Substitutions in a minibinder against a pentapeptide repeat protein

The target is a pentapeptide repeat-containing protein from Nostoc sphaeroides.

Target sequence: MRPHTAFRLCLYSSQKLQGANLVGALLFEVDLSEADLTGVDLTEAHLEKASLQGATLKGASFDSAELLQTNLSGADLTRADLSFTRLKEAIIFDTKFQDACYNRLTKFSQGFDPVSAGMRWIDID

Starting binder sequence: QSPPEQMQEIAEEFTRILPGSKKEVDRLMKQAAAAKSKEEKISILKQALRSMADQVLKHDDYAALIKAHRFSLVLRAYKAQ

The predicted pose of the binder on its target:
Amino acid sequence: MRPHTAFRLCLYSSQKLQGANLVGALLFEVDLSEADLTGVDLTEAHLEKASLQGATLKGASFDSAELLQTNLSGADLTRADLSFTRLKEAIIFDTKFQDACYNRLTKFSQGFDPVSAGMRWIDID
Amino acid sequence: QSPPEQMQEIAEEFTRILPGSKKEVDRLMKQAAAAKSKEEKISILKQALRSMADQVLKHDDYAALIKAHRFSLVLRAYKAQ
Repeated sequence: MRPHTAFRLCLYSSQKLQGANLVGALLFEVDLSEADLTGVDLTEAHLEKASLQGATLKGASFDSAELLQTNLSGADLTRADLSFTRLKEAIIFDTKFQDACYNRLTKFSQGFDPVSAGMRWIDID
Repeated sequence: QSPPEQMQEIAEEFTRILPGSKKEVDRLMKQAAAAKSKEEKISILKQALRSMADQVLKHDDYAALIKAHRFSLVLRAYKAQ
């Protein structure tokens, strides 16, 4: 049995998904703009080209998630876990990263400086 | 299955995904298996994880990243024992 939920996606903007278990979820190009995703578990989720514009993601886990070209503009990732997260070409204008953690395998958009963004380095060991 | 055995299996999976990593990773895992103390074994296993991480960065390979992540989790648990 696959670990991710095989569900019919009725995901929409401004949706309330606090604490949801979305481990391994296939969320390509979904619109979760302005959603409440506080504390959500997106470990190993696929969010390529999804919109999380303005979403609340405080304390969310993106551990090993794929966020290639994901729109995170205006999102609040305060205290999120971005360890092993692939944010290549993600749109991060006005995104809050305060106290979010990252490690050497977190891949950011070109030109992004996690230290200036207030992120916390953690070791992979 | 013990944490060192789990890490050995993960390393073997990793080297199948990125064959160019096999020589260095296999060498370090053999050194870890021969280590005389837990502290020495942990030190060598950290070097193996670093070698795997270098390969993940070089190849930008998601499957390899997942294995390096799994290896790091088992190593953390082993250190806490």

All structures and binding effects described here are computed predictions, and none was measured.

Round 1 changed binder Arg50 to His and Asp60 to Ala. Arg50, in helix 3, only grazed target Arg104, while Asp60, in the loop between helices 3 and 4, formed salt bridges with target Arg86 and Lys107. The result was a large predicted loss against the starting design, which remained the running best. The variant could not be placed on the target with confidence. Removing an acid from a basic patch is a plausible cause, although the two substitutions were not separated.

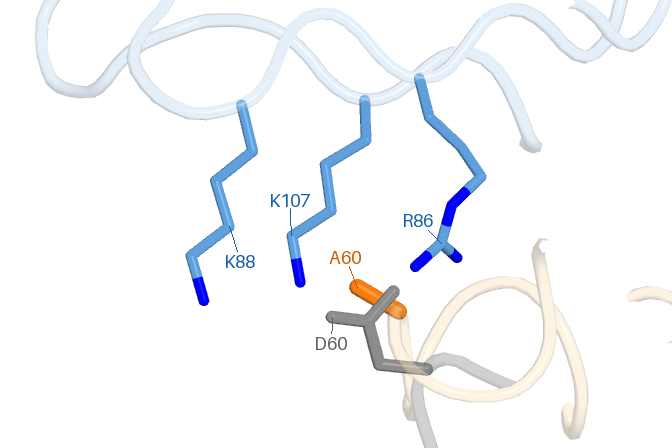
Asp60 to Ala, laid onto the earlier design's pose near target Arg86, Lys88 and Lys107, with the old side chain gray, the new one orange and the target's residues blue. Only one of the repeated predictions is pictured each time, with dashes for its possible hydrogen bonds; the discussion ignores those that don't recur across predictions.

Round 2 changed Asp61 to Ser in the binder's loop and Val74 to Ala in helix 4. Asp61 had brushed target Arg86, and Val74 had no lasting contact with the target. The pair brought a predicted gain and became the running best. Ser61 still only brushed Arg86, Ala74 stayed out of contact, and binder Asp60 stopped packing against target Lys107. These contacts do not explain the gain.

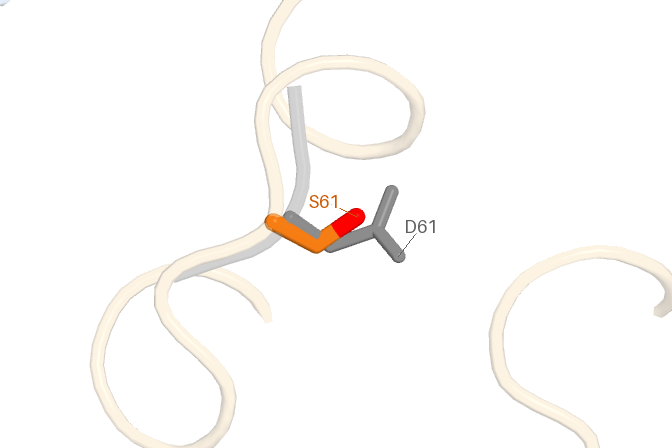
Asp61 to Ser, with no target residue close enough to be drawn.

In round 3, binder His69 went to Lys. From helix 4, the histidine had hydrogen-bonded to target Asp63 and Ser64 and packed against them and Phe84. A predicted gain followed, and Lys69 was carried forward. The lysine kept the Ser64 hydrogen bond and the Phe84 packing, and formed salt bridges with target Glu44 and Asp63. Its long, positively charged side chain probably suited these acids better than a mostly neutral histidine. Meanwhile, binder Arg70 lost its own salt bridge to Glu44, and Arg50 came close to the like charge of target Arg104.

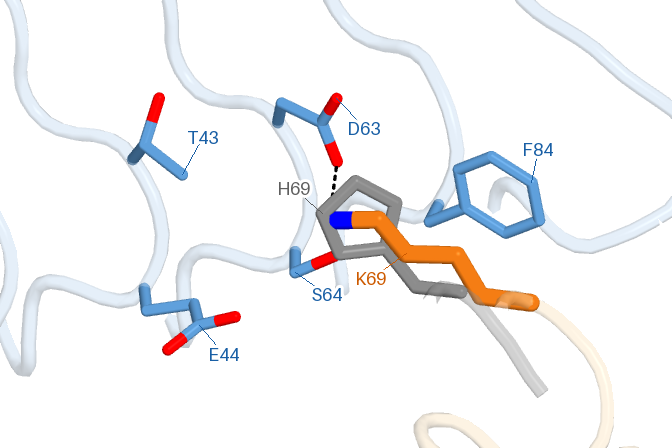
His69 to Lys, with target Thr43, Glu44, Asp63, Ser64 and Phe84.

Round 4 combined Leu49 to Arg, Leu57 to Ile and Asp60 to Trp. In helix 3 of the binder, Leu49 had packed on target Ile124 and Asp125, and Leu57 on target Leu105. Asp60 by now had salt bridges to target Arg86 and Lys88, as well as a backbone hydrogen bond to Arg86. The combination gave a large predicted loss and was dropped. No reliable complex emerged. Burying a charge against Ile124 or replacing the loop's acid with a bulky ring could each have been costly, but the blame cannot be divided.

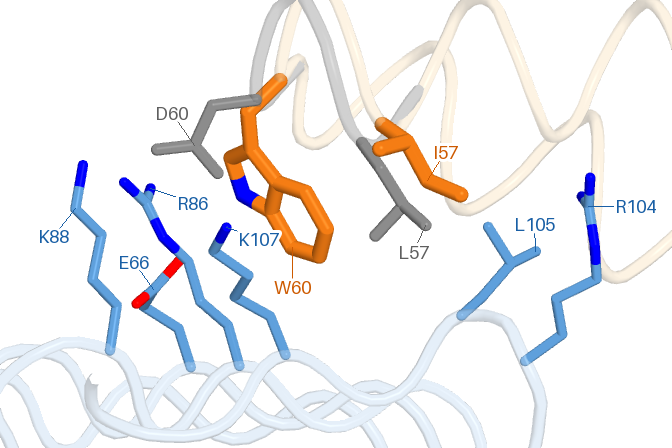
Asp60 to Trp and Leu57 to Ile, with target Glu66, Arg86, Lys88, Arg104, Leu105 and Lys107.

Round 5 changed binder Leu75 to Asn, at a helix 4 position that packed against Asp125, the target's last residue. This alone caused a large predicted loss, so the leucine stayed. The binder's placement became uncertain. Asparagine is more polar and less favorable in a helix, so it may have weakened the packing, the binder's own fold, or both.

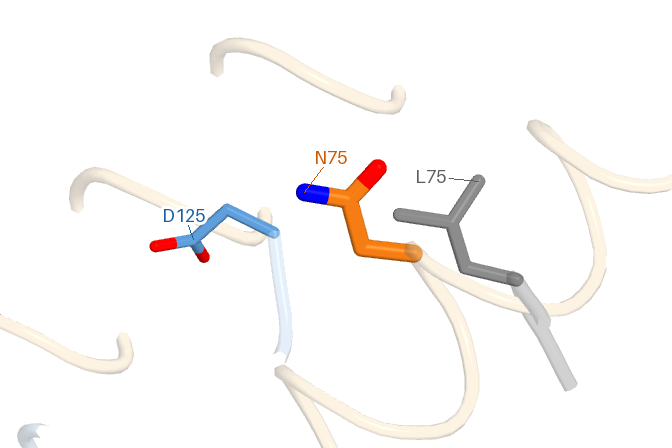
Leu75 to Asn, with target Asp125.

Round 6 changed binder Arg50 to Ala, Ile66 to Leu and Lys69 to Ala. Arg50 had lain against target Arg104, and Ile66, in helix 4, had only light contact with target Glu44 and Ser64. Lys69 had bonded to Glu44, Asp63 and Ser64 and packed on Phe84. Together they produced a predicted gain, and all three entered the running best.

Ala50 merely skimmed Arg104, Leu66 packed on Glu44, and Ala69 kept the contact with Phe84. Binder Arg70 recovered its salt bridge to Glu44, and binder Tyr62 gained packing on target Glu66. Relief of the repulsion between the arginines may have helped, and Arg70 may have made up for the missing lysine. No substitution can take the credit alone, but the salt bridges from position 69 were evidently dispensable in this setting.

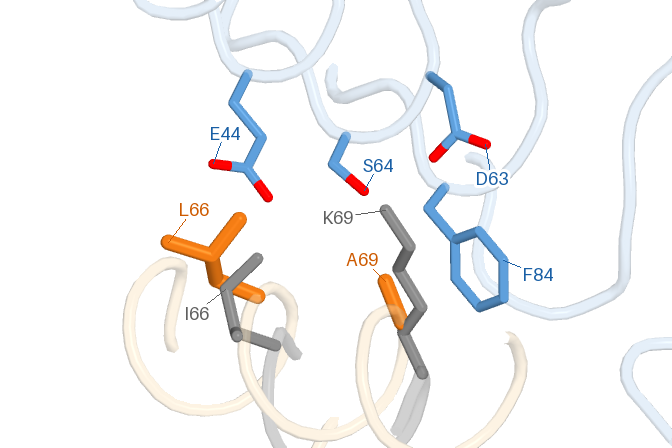
Lys69 to Ala and Ile66 to Leu, with target Glu44, Asp63, Ser64 and Phe84.

Round 7 took binder Leu66, which packed on target Glu44, to Tyr. The outcome was a predicted loss, and Leu66 was kept. Tyrosine packed on the same glutamate, so the contacts offer no clear explanation. Its larger, stiffer side chain may simply have fitted less well.

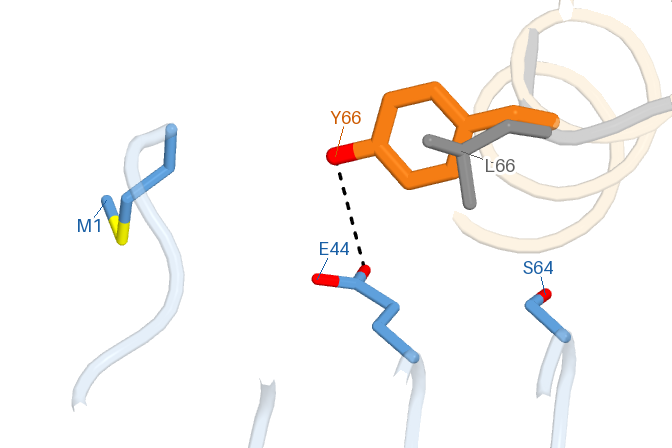
Leu66 to Tyr, with target Met1, Glu44 and Ser64.

Round 8 changed binder Lys46 to Met, Tyr62 to Asp and Arg70 to Lys. Lys46, in helix 3, had packed on target Asp125, and Arg70 had paired with target Glu44. Tyr62, early in helix 4, had packed on target His46, Glu66 and Arg86 and hydrogen-bonded to the backbone of Ser64. A large predicted loss left the running best unchanged.

Met46 and Lys70 preserved their predecessors' contacts, but Asp62 traded all of the tyrosine's for a salt bridge to target Lys107. The binder shifted, and its Asp60 lost the salt bridge to Arg86. The missing aromatic ring is the likeliest cause, since a small acid cannot cover the same surface, though it was not tested alone.

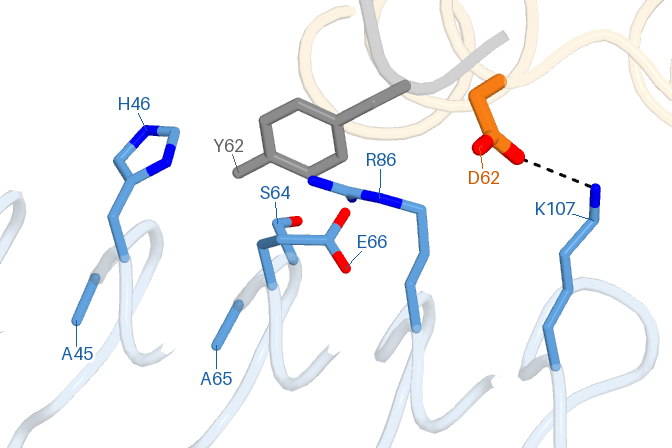
Tyr62 to Asp, with target residues including His46, Ser64, Glu66, Arg86 and Lys107.

In round 9, binder Ala50 went to Trp and Ala53 to Glu. Ala50 had been at the edge of contact with target Arg104, while Ala53, a helical turn away, packed on Arg104 and Leu105. The pair was set aside after a large predicted loss. No dependable binding mode was found. Although glutamate might be expected to suit a nearby arginine, helix 3 probably lay too close to the target to accommodate these larger side chains.

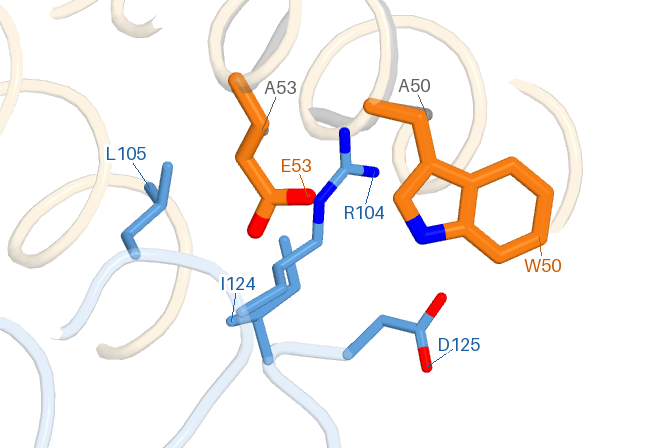
Ala53 to Glu and Ala50 to Trp, laid onto the earlier design's pose, with target Arg104, Leu105, Ile124 and Asp125.

Round 10 changed binder Ala50 to Val, Ala53 to Asn and Leu65 to Phe. The alanines faced target Arg104 as before, with Ala53 also against Leu105, and Leu65 in helix 4 packed on target Phe84, Arg86 and Leu105. Here too the predicted loss was large, and nothing was carried forward. The position of the binder was unresolved. Every substitution added bulk, which suggests crowding without showing where it mattered most.

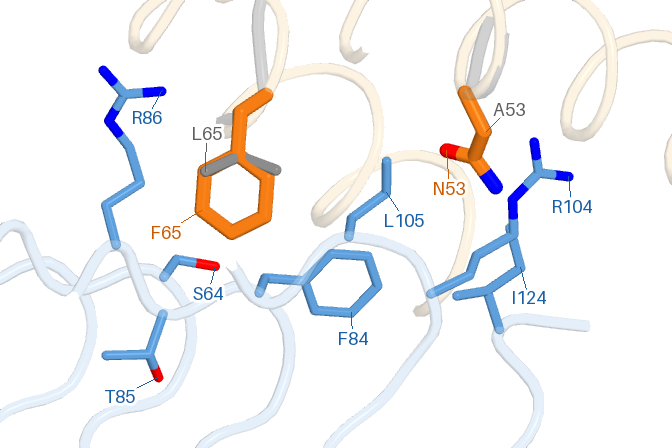
Leu65 to Phe and Ala53 to Asn, laid onto the earlier design's pose, with target residues including Phe84, Arg86, Arg104 and Leu105.

Round 11 changed binder Leu66, the packing partner of target Glu44, to Ala. This brought a predicted loss, and leucine again stayed. Ala66 had no steady hold on the target, and binder Asp60 lost its salt bridge to Lys88. Taken with the tyrosine result, this suggests that the position prefers a medium-sized side chain, long enough to reach Glu44 without excess bulk.

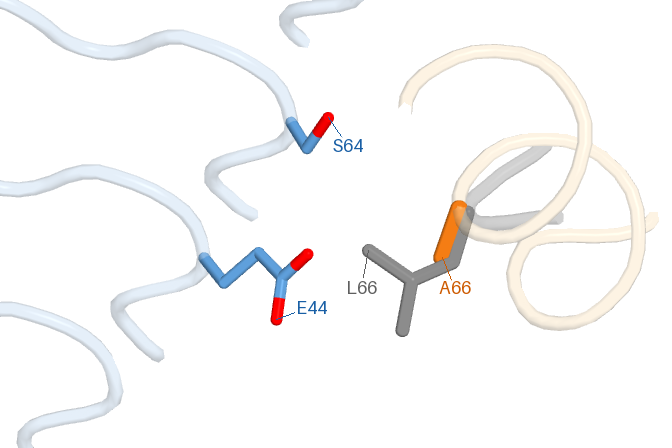
Leu66 to Ala, with target Glu44 and Ser64.

Round 12 combined binder Ala50 to Gly, Asp60 to Glu and Leu65 to Ala. Ala50 had grazed target Arg104, Asp60 had bridged to Arg86 and Lys88, and Leu65 had packed on Phe84, Arg86 and Leu105. The running best was retained, as the variant showed a large predicted loss. The binder moved, and although Gly50 made a backbone hydrogen bond to Arg104, neither Glu60 nor Ala65 stayed in contact. Keeping the negative charge at position 60 did not preserve its salt bridges here, perhaps because glutamate was too long or because the lost leucine had held the loop in place.

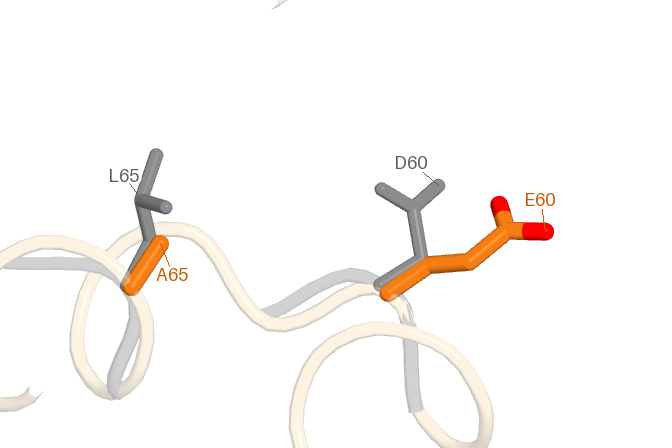
Asp60 to Glu and Leu65 to Ala, with the old binder laid onto the new pose and no target residue close enough to be drawn.

Round 13 changed binder Lys46 to Arg and Lys79 to His. Lys46 had packed on target Asp125, and Lys79, late in helix 4, had hydrogen-bonded to that residue's backbone. The result was a predicted loss, and both lysines were kept. Arg46 retained the packing, but His79 lost contact, and a new hydrogen bond from binder Arg76 to the backbone of target Asp123 did not make up the difference. Histidine may have lacked the reach and charge to engage the end of the target chain.

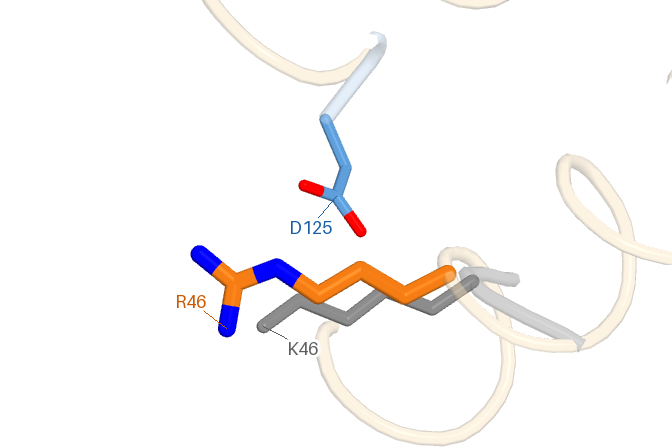
Lys46 to Arg, with target Asp125.

In round 14, binder Leu49 went to Phe, Leu65 to Ile and Lys79 to Leu. Leu49 had packed on target Ile124 and Asp125, Leu65 had packed on Phe84, Arg86 and Leu105, and Lys79 had bonded to the Asp125 backbone. These substitutions led to a large predicted loss and were discarded.

Phe49 touched Phe84 and Ile124 but no longer Asp125, Ile65 lost Leu105, and Leu79 made no lasting contact. Binder Lys46 also left Asp125, and binder Ser72 lost a hydrogen bond to the Ile124 backbone. A looser grip on the target's tail probably contributed, as may the altered shape at position 65.

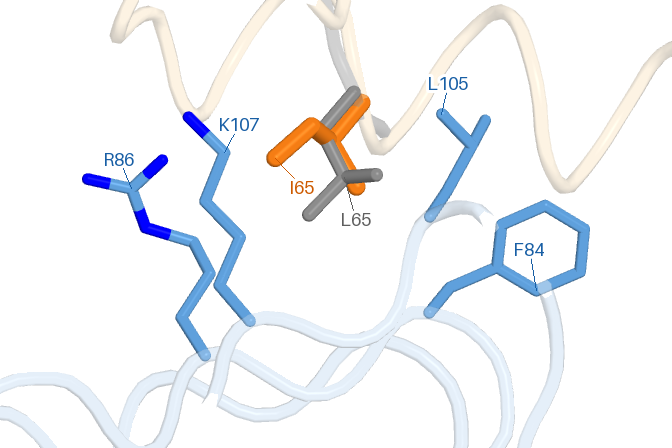
Leu65 to Ile, with target Phe84, Arg86, Leu105 and Lys107.

Round 15 changed binder Tyr62 to Gln, Ala69 to Gln and Leu75 to Asn. Tyr62 had contacted target His46, Ser64, Glu66 and Arg86, Ala69 had packed on Phe84, and Leu75 had packed on Asp125. The predicted loss was large, and the running best stood. The complex could not be modelled with confidence. Since Asn75 had done similar damage by itself, this round says little about either glutamine.

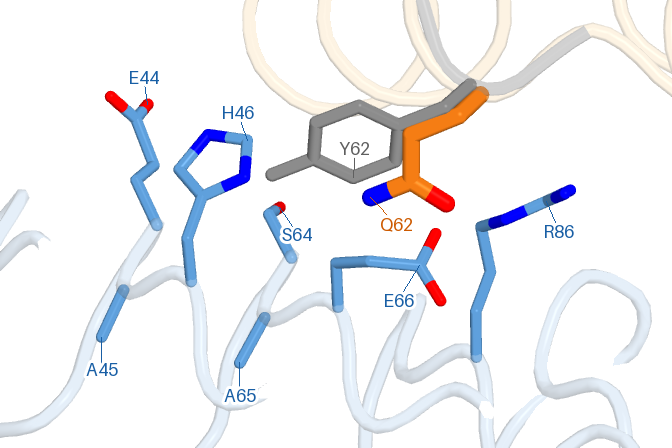
Tyr62 to Gln, laid onto the earlier design's pose, with target residues including His46, Ser64, Glu66 and Arg86.

Round 16 took binder Arg70, the salt-bridge partner of target Glu44, to Met. A large predicted loss resulted, so Arg70 remained. The variant had no well-defined position on the target. Methionine is long and flexible but uncharged, which suggests that the positive charge mattered, especially with Lys69 gone.

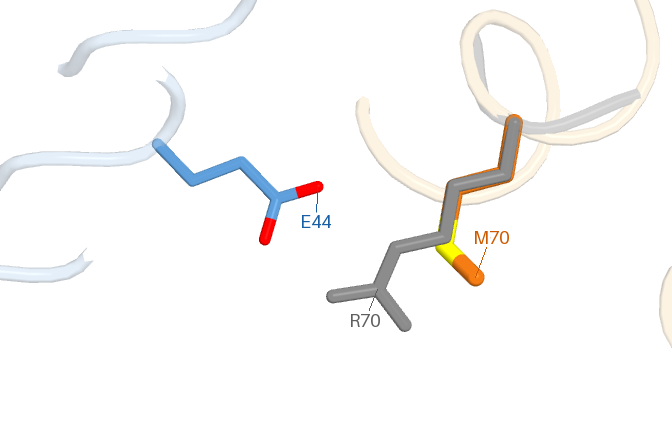
Arg70 to Met, laid onto the earlier design's pose, with target Glu44.

Round 17 changed binder Asp60, which formed salt bridges with target Arg86 and Lys88, to Gln. It gave a large predicted loss and was not kept. Gln60 only brushed Arg86 and Lys107, and binder Ala53 stopped packing on Arg104. A neutral amide cannot replace those salt bridges. Together with the alanine, tryptophan and glutamate variants, this points to a need for a short acidic side chain, although only glutamine was tested alone.

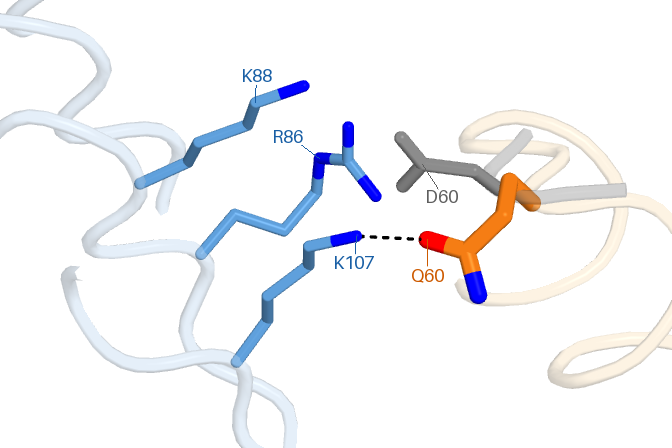
Asp60 to Gln, with target Arg86, Lys88 and Lys107.

The best design overall was the one from round 6, with a large predicted gain over the start and a confidently modelled interface. It carried Arg50 to Ala, Asp61 to Ser, Ile66 to Leu, His69 to Ala and Val74 to Ala.

Final binder sequence: QSPPEQMQEIAEEFTRILPGSKKEVDRLMKQAAAAKSKEEKISILKQALASMADQVLKHDSYAALLKAARFSLALRAYKAQ

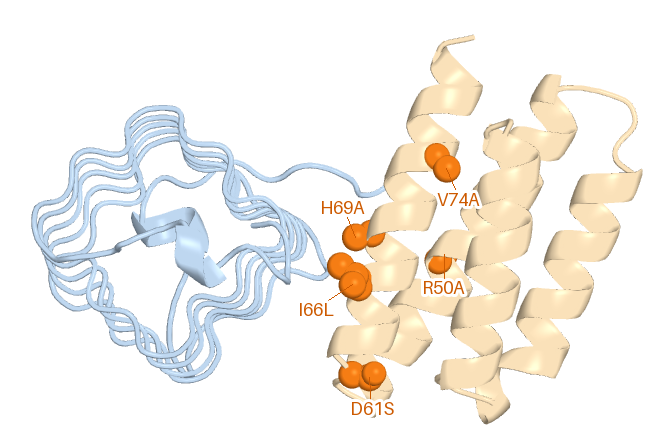
The whole final complex, with the target pale blue, the binder pale orange and the side chains that differ from the start as orange spheres.

Against this target, the predictions favor a binder with a nonpolar center flanked by matched charges. Single substitutions give the clearest support to binder Asp60 facing target Arg86 and Lys88, positively charged Arg70 and medium-sized Leu66 facing target Glu44, and Leu75 against target Asp125.

With less certainty, because they were changed only in groups, the predictions favor aromatic Tyr62 across target His46, Glu66 and Arg86, and Leu65 against target Phe84 and Leu105. They also favor alanines at binder positions 50 and 53 beside target Arg104, and Leu49 and Lys79 holding the target's tail. Binder Asp54 paired with Arg104 and Val56 packed on Leu105, but neither was varied. Position 69 served with either a lysine reaching the target's acids or, alongside the other round 6 substitutions, an alanine against Phe84.

The predictions argue against neutralizing Asp60 or Arg70, putting polar asparagine at position 75, and replacing Leu66 with something much smaller or bulkier. More tentatively, they discourage crowding helix 3 against target Arg104 and Leu105 or placing a positive charge beside that arginine.